# Mutating a minibinder against Imm1

The target is the immunity protein Imm1 from Actinokineospora.

Target sequence: MISVKAYYGREPQILRTHDDVVSFLESVRVDSESLGYPIMTLWYVNGDEHTPEFGVGVNSDLGALSYSGRLYPGIWFSSGDVDVRGDDVLSYDYQGSEMPVPVRGEIPYADVLDAAVEFFRLDGDRPMSVRWQKLVR

Starting binder: MVTEEEAIEALRDFVKKLKAQGFDLSSIPNFKREVYRKPGNGDDDAELIQYLFENYSSGEIADLIEEILEELEE

Backbone model:
Amino acid sequence: MISVKAYYGREPQILRTHDDVVSFLESVRVDSESLGYPIMTLWYVNGDEHTPEFGVGVNSDLGALSYSGRLYPGIWFSSGDVDVRGDDVLSYDYQGSEMPVPVRGEIPYADVLDAAVEFFRLDGDRPMSVRWQKLVR
Amino acid sequence: MVTEEEAIEALRDFVKKLKAQGFDLSSIPNFKREVYRKPGNGDDDAELIQYLFENYSSGEIADLIEEILEELEE
């Protein structure tokens, strides 16, 4: 049985169930709307930061995912169908810092939520319900 | 142009700086907060470290930070 440690705000939160994931992401979405900017959170299996890092970002009715793990080195982002302007990026707030997220990486919030549940179900493996793109410079 | 050697040296220097300031570097999510801290301070080391995150897994970078911290405890 696994748990997920999600870094958001001042204290990390422990997610153990489907309902924990849903409640956590809804609270992030409400905060994002209230504050007026997108919010990124970072998730790790069993609090082990040597496991894959899963970024779960919320931007109102949209969001974005990131993933970094041994089988997927570097940083990968979700890939959406949204019409994009080339290589534009957005700044998602992570604990007061700015994490760049490609505009092409934004997907509907419902898809972010489904992928987050899948991450938990897959014990931290990369969700397959979304398309992924590797960020390269 | 960024090289791996330059990025690793930047990582070492940044870890040393944060440790001297009393930051807890045992946690990669705390380290990432500091690497991406705004207003972006224009620190060349921070930009080189972002290169590492773009090319290596977070777990590999966590391993490097642990090795650096062990070296600094001599």

Nothing here is measured in a lab: every structure and every effect is a computed prediction.

1. Q: Binder K38 grazes target E98, and binder F53 grazes target G74 and I75. What do K38Q and F53L do together? A: They are expected to reduce affinity, so the starting binder remains the reference, the best design so far. The binder cannot be placed reliably, leaving the cause unclear.

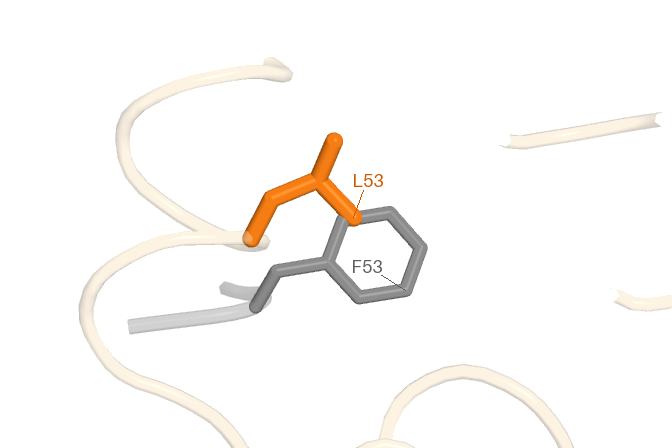
F53L, with the old side chain gray and the new one orange; target residues, blue in close-ups, are too distant to appear. Throughout, dashed lines are the polar contacts of just the one model drawn; the discussion ignores those that don't recur across predictions.

2. Q: Binder Y56 makes a backbone-to-backbone hydrogen bond with target G74, and binder A62 rests against target H50. How do Y56Q and A62F fare? A: This is a predicted loss, with no dependable binding geometry. Removing one aromatic ring or adding the other could be responsible.

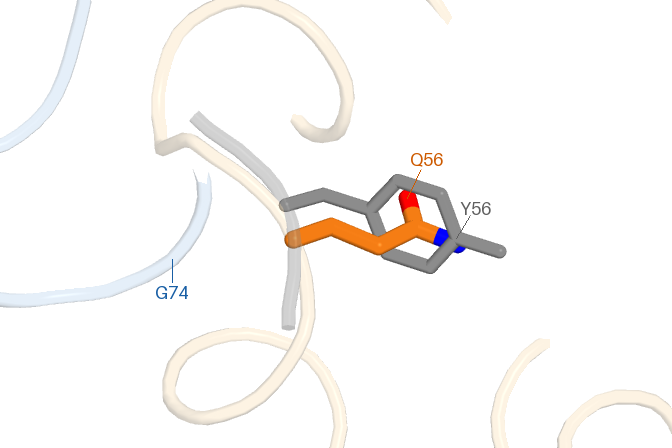
Y56Q beside target G74.

3. Q: Binder R33 lies against target Y94 and Q95, hydrogen bonding to Q95 and, through its backbone, to S97. Binder N55 brushes target P73 and G74. What about R33A with N55D? A: The calculation strongly disfavors them and finds no convincing complex. Losing arginine's long, polar side chain is a plausible cause, though N55D may contribute.

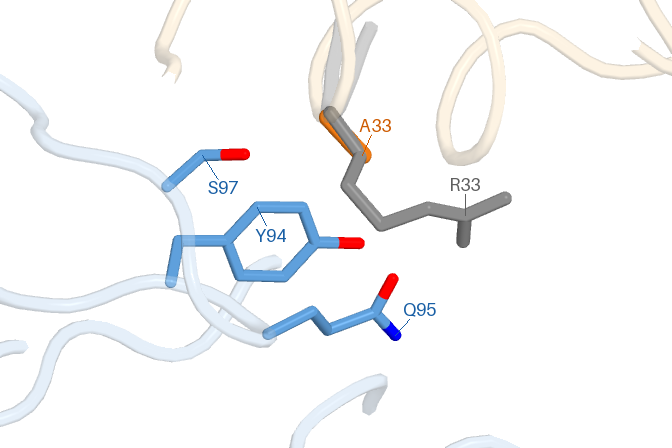
R33A with target Y94, Q95 and S97.

4. Q: In binder helix 2, P29 sits against target Y7, Y44 and E49, and its backbone hydrogen bonds to target Y94. What does P29A do? A: It is expected to enhance affinity and becomes the reference. Alanine keeps these contacts except E49, while binder S27 gains a hydrogen bond to target Y7 and binder P39 meets target E98. A smaller residue may let the helix settle better against the tyrosines.

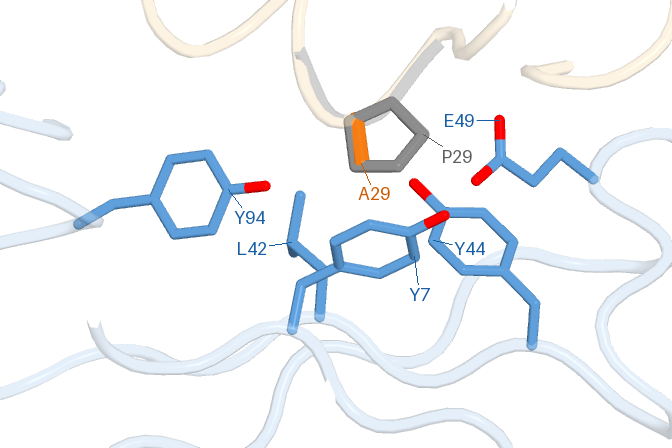
P29A among target Y7, L42, Y44, E49 and Y94.

5. Q: Binder Y36 pairs its backbone with target E98 and covers target M99 and P100. Binder E54 contacts target L135 and forms a salt bridge with target R137. What follows from Y36D and E54A? A: A large predicted loss, without a trustworthy arrangement. One possible reason is that aspartate puts charge where a ring covered nonpolar surface, but E54A also removes packing.

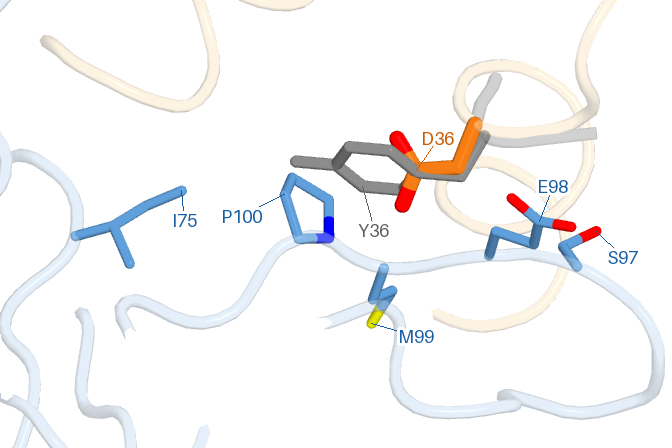
Y36D overlaid on the earlier pose, with target I75 and S97 to P100.

6. Q: Binder R37 skims target S97, and binder E66 hydrogen bonds to target H50. How do R37M and E66F compare? A: They are predicted to be very harmful, and the binder's placement becomes uncertain. Both trade charged side chains for greasy ones, and their effects cannot be separated.

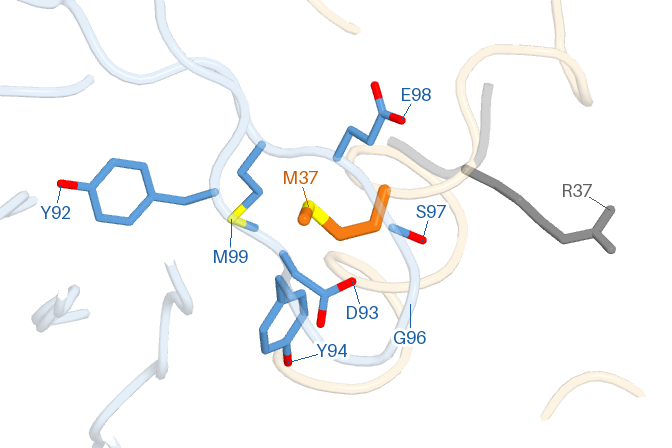
R37M overlaid on the earlier pose, near target Y94, S97 and E98.

7. Q: In binder helix 3, N55 lightly touches target P73 and G74. What does N55I do alone? A: It is predicted to be harmless but no improvement, so the reference stands. Isoleucine makes the same glancing contacts, suggesting that little depends on this side chain here.

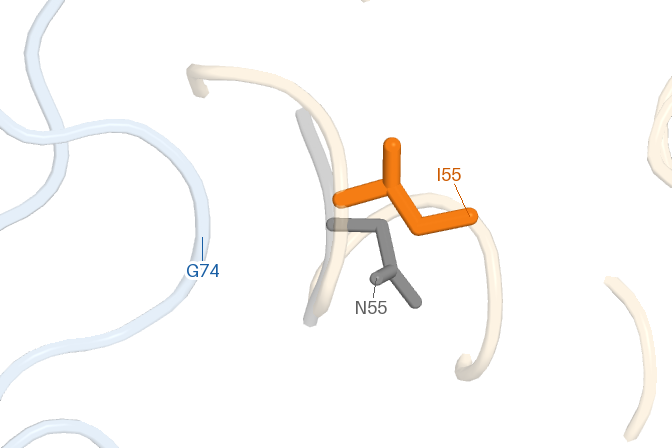
N55I beside target G74.

8. Q: Binder I28 leans on target Y44 and E49, and its backbone hydrogen bonds to E49. What happens with I28K? A: Affinity is expected to fall. Lysine adds a salt bridge to target E53 and a hydrogen bond to Y44, but binder A29 loses Y44, and binder Y36 and P39 lose contacts with target E98. The new polar pairings apparently come at the expense of the wider fit.

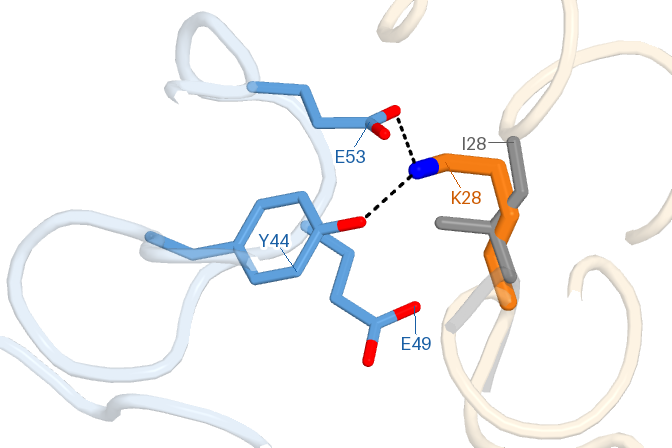
I28K with target Y44, E49 and E53.

9. Q: In a binder loop, S26 grazes target E49, while S27 hydrogen bonds to target Y7 and E49. What about S26D and S27Q? A: The predicted loss is large, with no reliable complex. Aspartate might repel E49, or glutamine might be too long to reproduce serine's bonds.

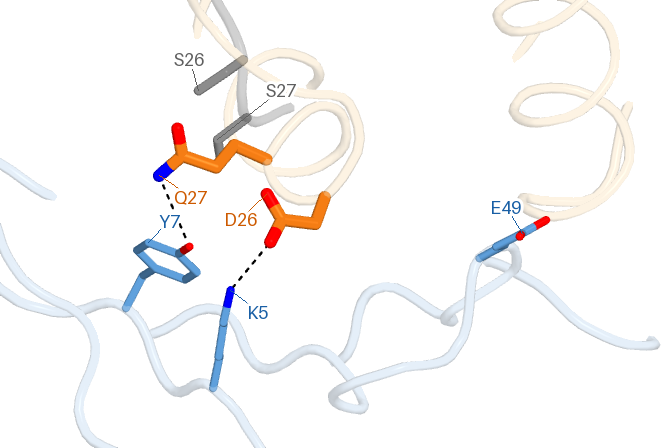
S26D and S27Q near target K5, Y7 and E49.

10. Q: Binder E54 touches target L135 and pairs with target R137, while binder N55 brushes target P73 and G74. What do E54Y and N55I do? A: They give a predicted gain, and both enter the reference. Tyrosine spreads across target I75, L135, V136 and R137, although binder S27 and I28 lose their contacts with target E49. Since N55I alone is neutral, the ring's broader packing probably outweighs the lost salt bridge.

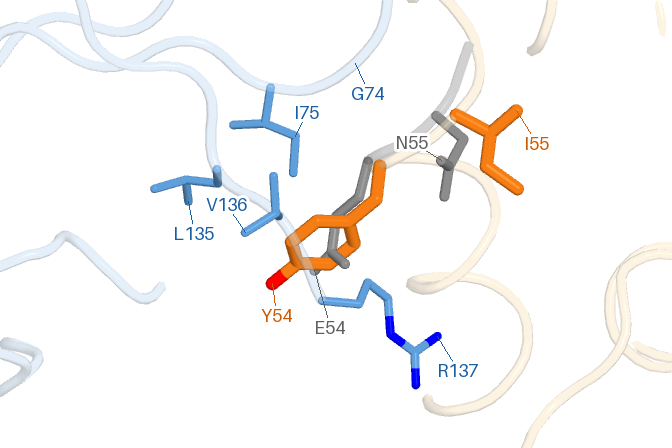
E54Y and N55I with target G74, I75 and L135 to R137.

11. Q: Binder N30 skims target Y7, Y94 and Q95, and binder Y54 covers the patch just described. How do N30E and Y54I fare? A: Predicted affinity is about unchanged, and neither is kept. Binder E30 only grazes target Y94, while I54 retains target L135 and R137. Another hydrophobic side chain may suffice at 54, though the mutations could offset each other.

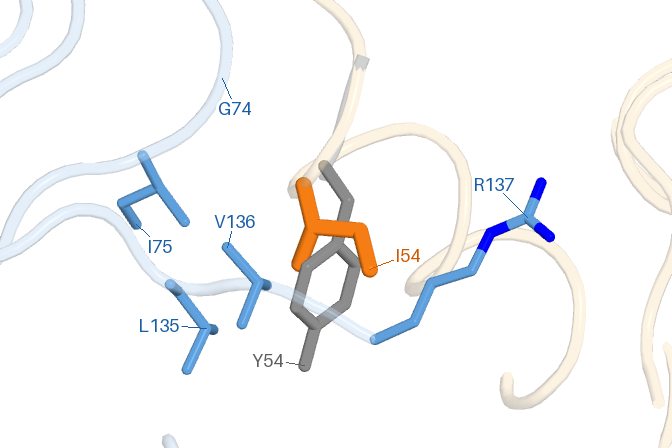
Y54I with target G74, I75 and L135 to R137.

12. Q: Binder A29 nestles against target Y7 and Y44, its backbone bonded to target Y94. What does A29Y do? A: It is expected to reduce affinity sharply, and no credible placement emerges. Together with alanine's advantage over proline, this suggests there is little room here.

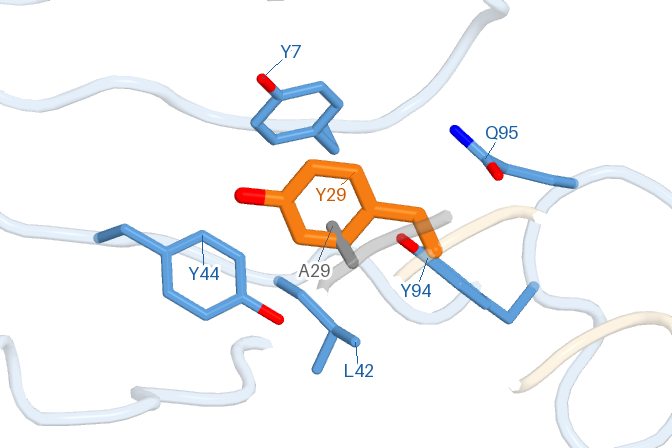
A29Y among target Y7, L42, Y44, Y94 and Q95.

13. Q: Binder Q50, in helix 3, has no consistent target contact, and A62, in helix 4, touches target H50. What about Q50K with A62H? A: The calculation favors the pair, which becomes the reference. Neither new residue holds a stable contact with the target, so the contacts do not explain the gain.

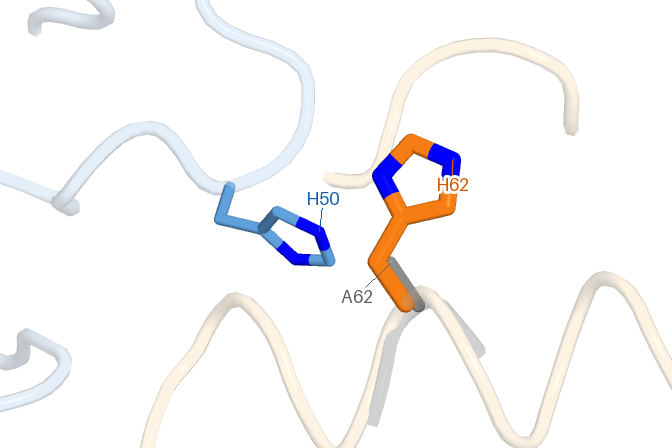
A62H near target H50.

14. Q: Neither binder L25, in a loop, nor N30, in helix 2, now has a lasting target contact. What do L25V and N30E do? A: They are predicted to be very harmful. The binder shifts, with E30 and R33 meeting target Y7, while binder S27, I28 and A29 lose contacts with target Y7, Y44 and Y94, respectively. The new contacts may not repay those losses.

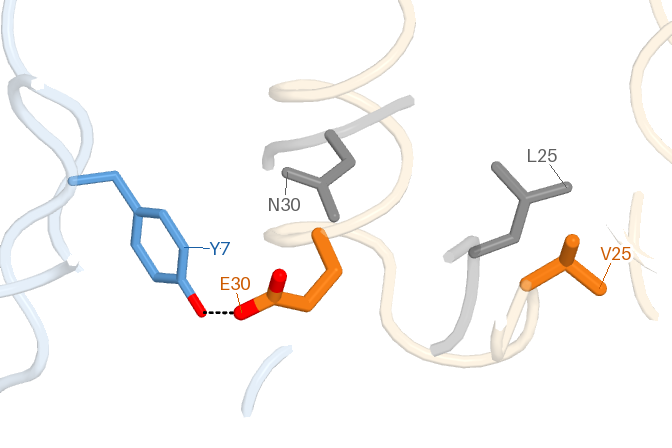
N30E and L25V, with target Y7.

15. Q: Binder E66, like N30, has no steady partner on the target in this reference. How does N30E fare with E66K? A: The result is a predicted loss. Binder E30 hydrogen bonds to target Y7, and K66 stays free. The binder shifts and sheds the same contacts, and new backbone bonds from its I28 and A29 to target E49 seem insufficient compensation.

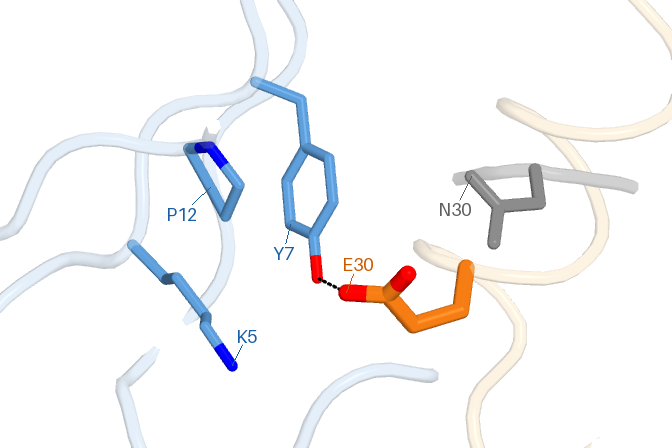
N30E with target K5, Y7 and P12.

16. Q: What does N30E do alone, replacing that unengaged asparagine? A: It is disfavored by the calculation. The bond to target Y7, the shift and the lost contacts all recur, so glutamate alone appears sufficient to move the binder.

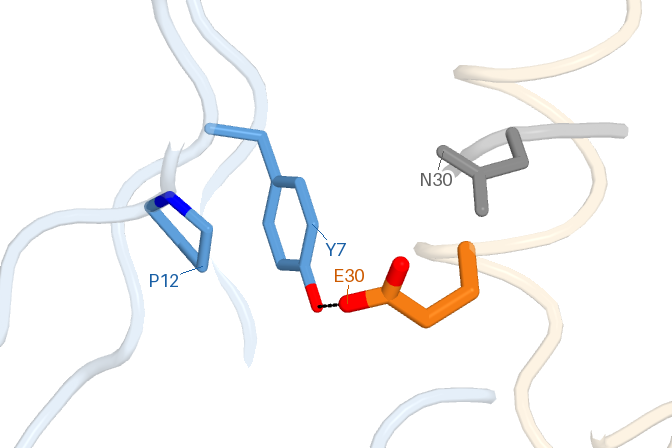
N30E with target Y7 and P12.

17. Q: Binder S26 also lacks a persistent target contact. What happens when S26N joins N30E? A: Affinity is expected to drop greatly. The backbone of binder N26 bonds to target H50 and E30 bonds to target Y7, amid a similar shift. S26N seems to deepen the loss, for reasons the contacts leave unclear.

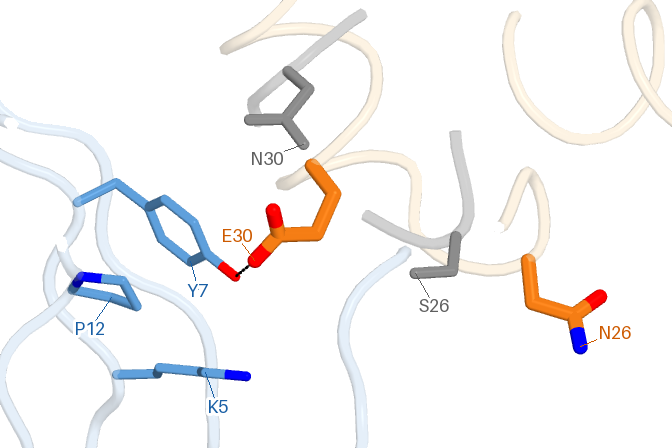
N30E and S26N, with target K5, Y7 and P12.

18. Q: Binder P39, in helix 2, has no regular target contact either. What about N30E with P39A? A: The pair is predicted to be helpful and becomes the reference. Binder E30 again bonds to target Y7, and the shift costs the same contacts. Now, however, binder R33 reaches target Y7 and the R10 backbone, binder Y36 meets target Y94, and A39 brushes target S97. Since N30E alone is disfavored, P39A makes the difference in this setting, perhaps by freeing the helix from proline's constraint.

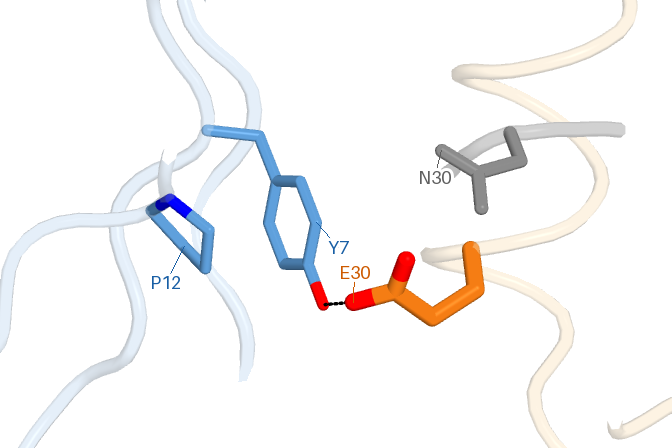
N30E beside target Y7 and P12.

19. Q: Binder F23 sits in a loop without a stable target contact. What does F23E do? A: It is expected to reduce affinity and is dropped. Glutamate finds no target partner, though binder S58 gains contact with target E53. The interface offers no clear explanation; phenylalanine may support the binder's own fold.

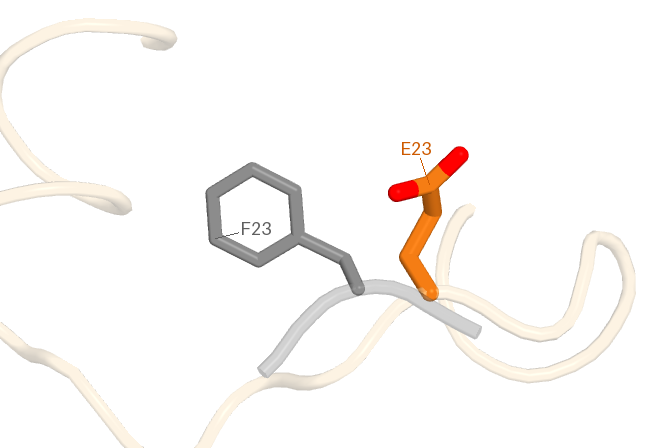
F23E, with no target residue near enough to draw.

Design 18 is the best overall and is strongly favored over the start by the calculation. It carries P29A, N30E, P39A, Q50K, E54Y, N55I and A62H.

Final binder: MVTEEEAIEALRDFVKKLKAQGFDLSSIAEFKREVYRKAGNGDDDAELIKYLFYIYSSGEIHDLIEEILEELEE

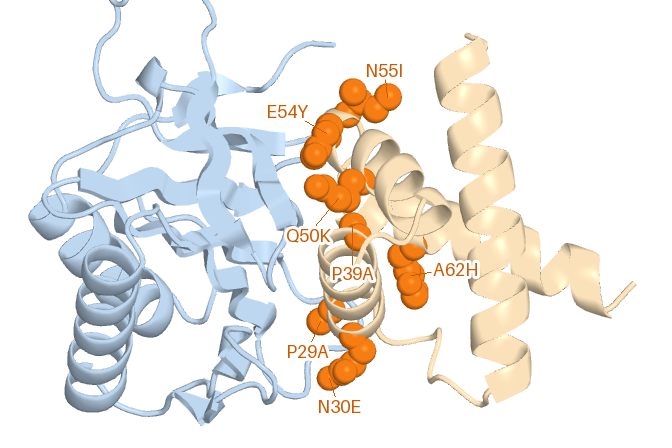
The final complex, with the target pale blue, the binder pale orange and the mutated side chains as orange spheres.

For this target, the predictions favor an interface built on binder helix 2. Position 29 needs a small side chain against target Y7 and Y44. In the final model, binder K32 supplies positive charge to target E53, the long R33 reaches target Y7, Q95 and the R10 backbone, and the aromatic Y36 lies against target Y94, S97 and M99. Those three roles rest on modelled contacts, as none is tested alone. Glutamate at 30 bonds to target Y7 but brings a predicted gain only alongside alanine at 39.

In helix 3, the predictions favor a sizeable hydrophobic or aromatic residue at 54. After the shift, binder Y54 rests on target P100, I55 meets target R137, and K50 hydrogen bonds to target S97 and the E98 backbone. From helix 4, the small, polar S58 bonds to target E53.

The predictions argue against bulk at binder position 29, lysine at 28 and glutamate at 23, and, less certainly, against shortening R33 or Y36. They also discourage adding a salt bridge or hydrogen bond without checking which contacts are lost elsewhere.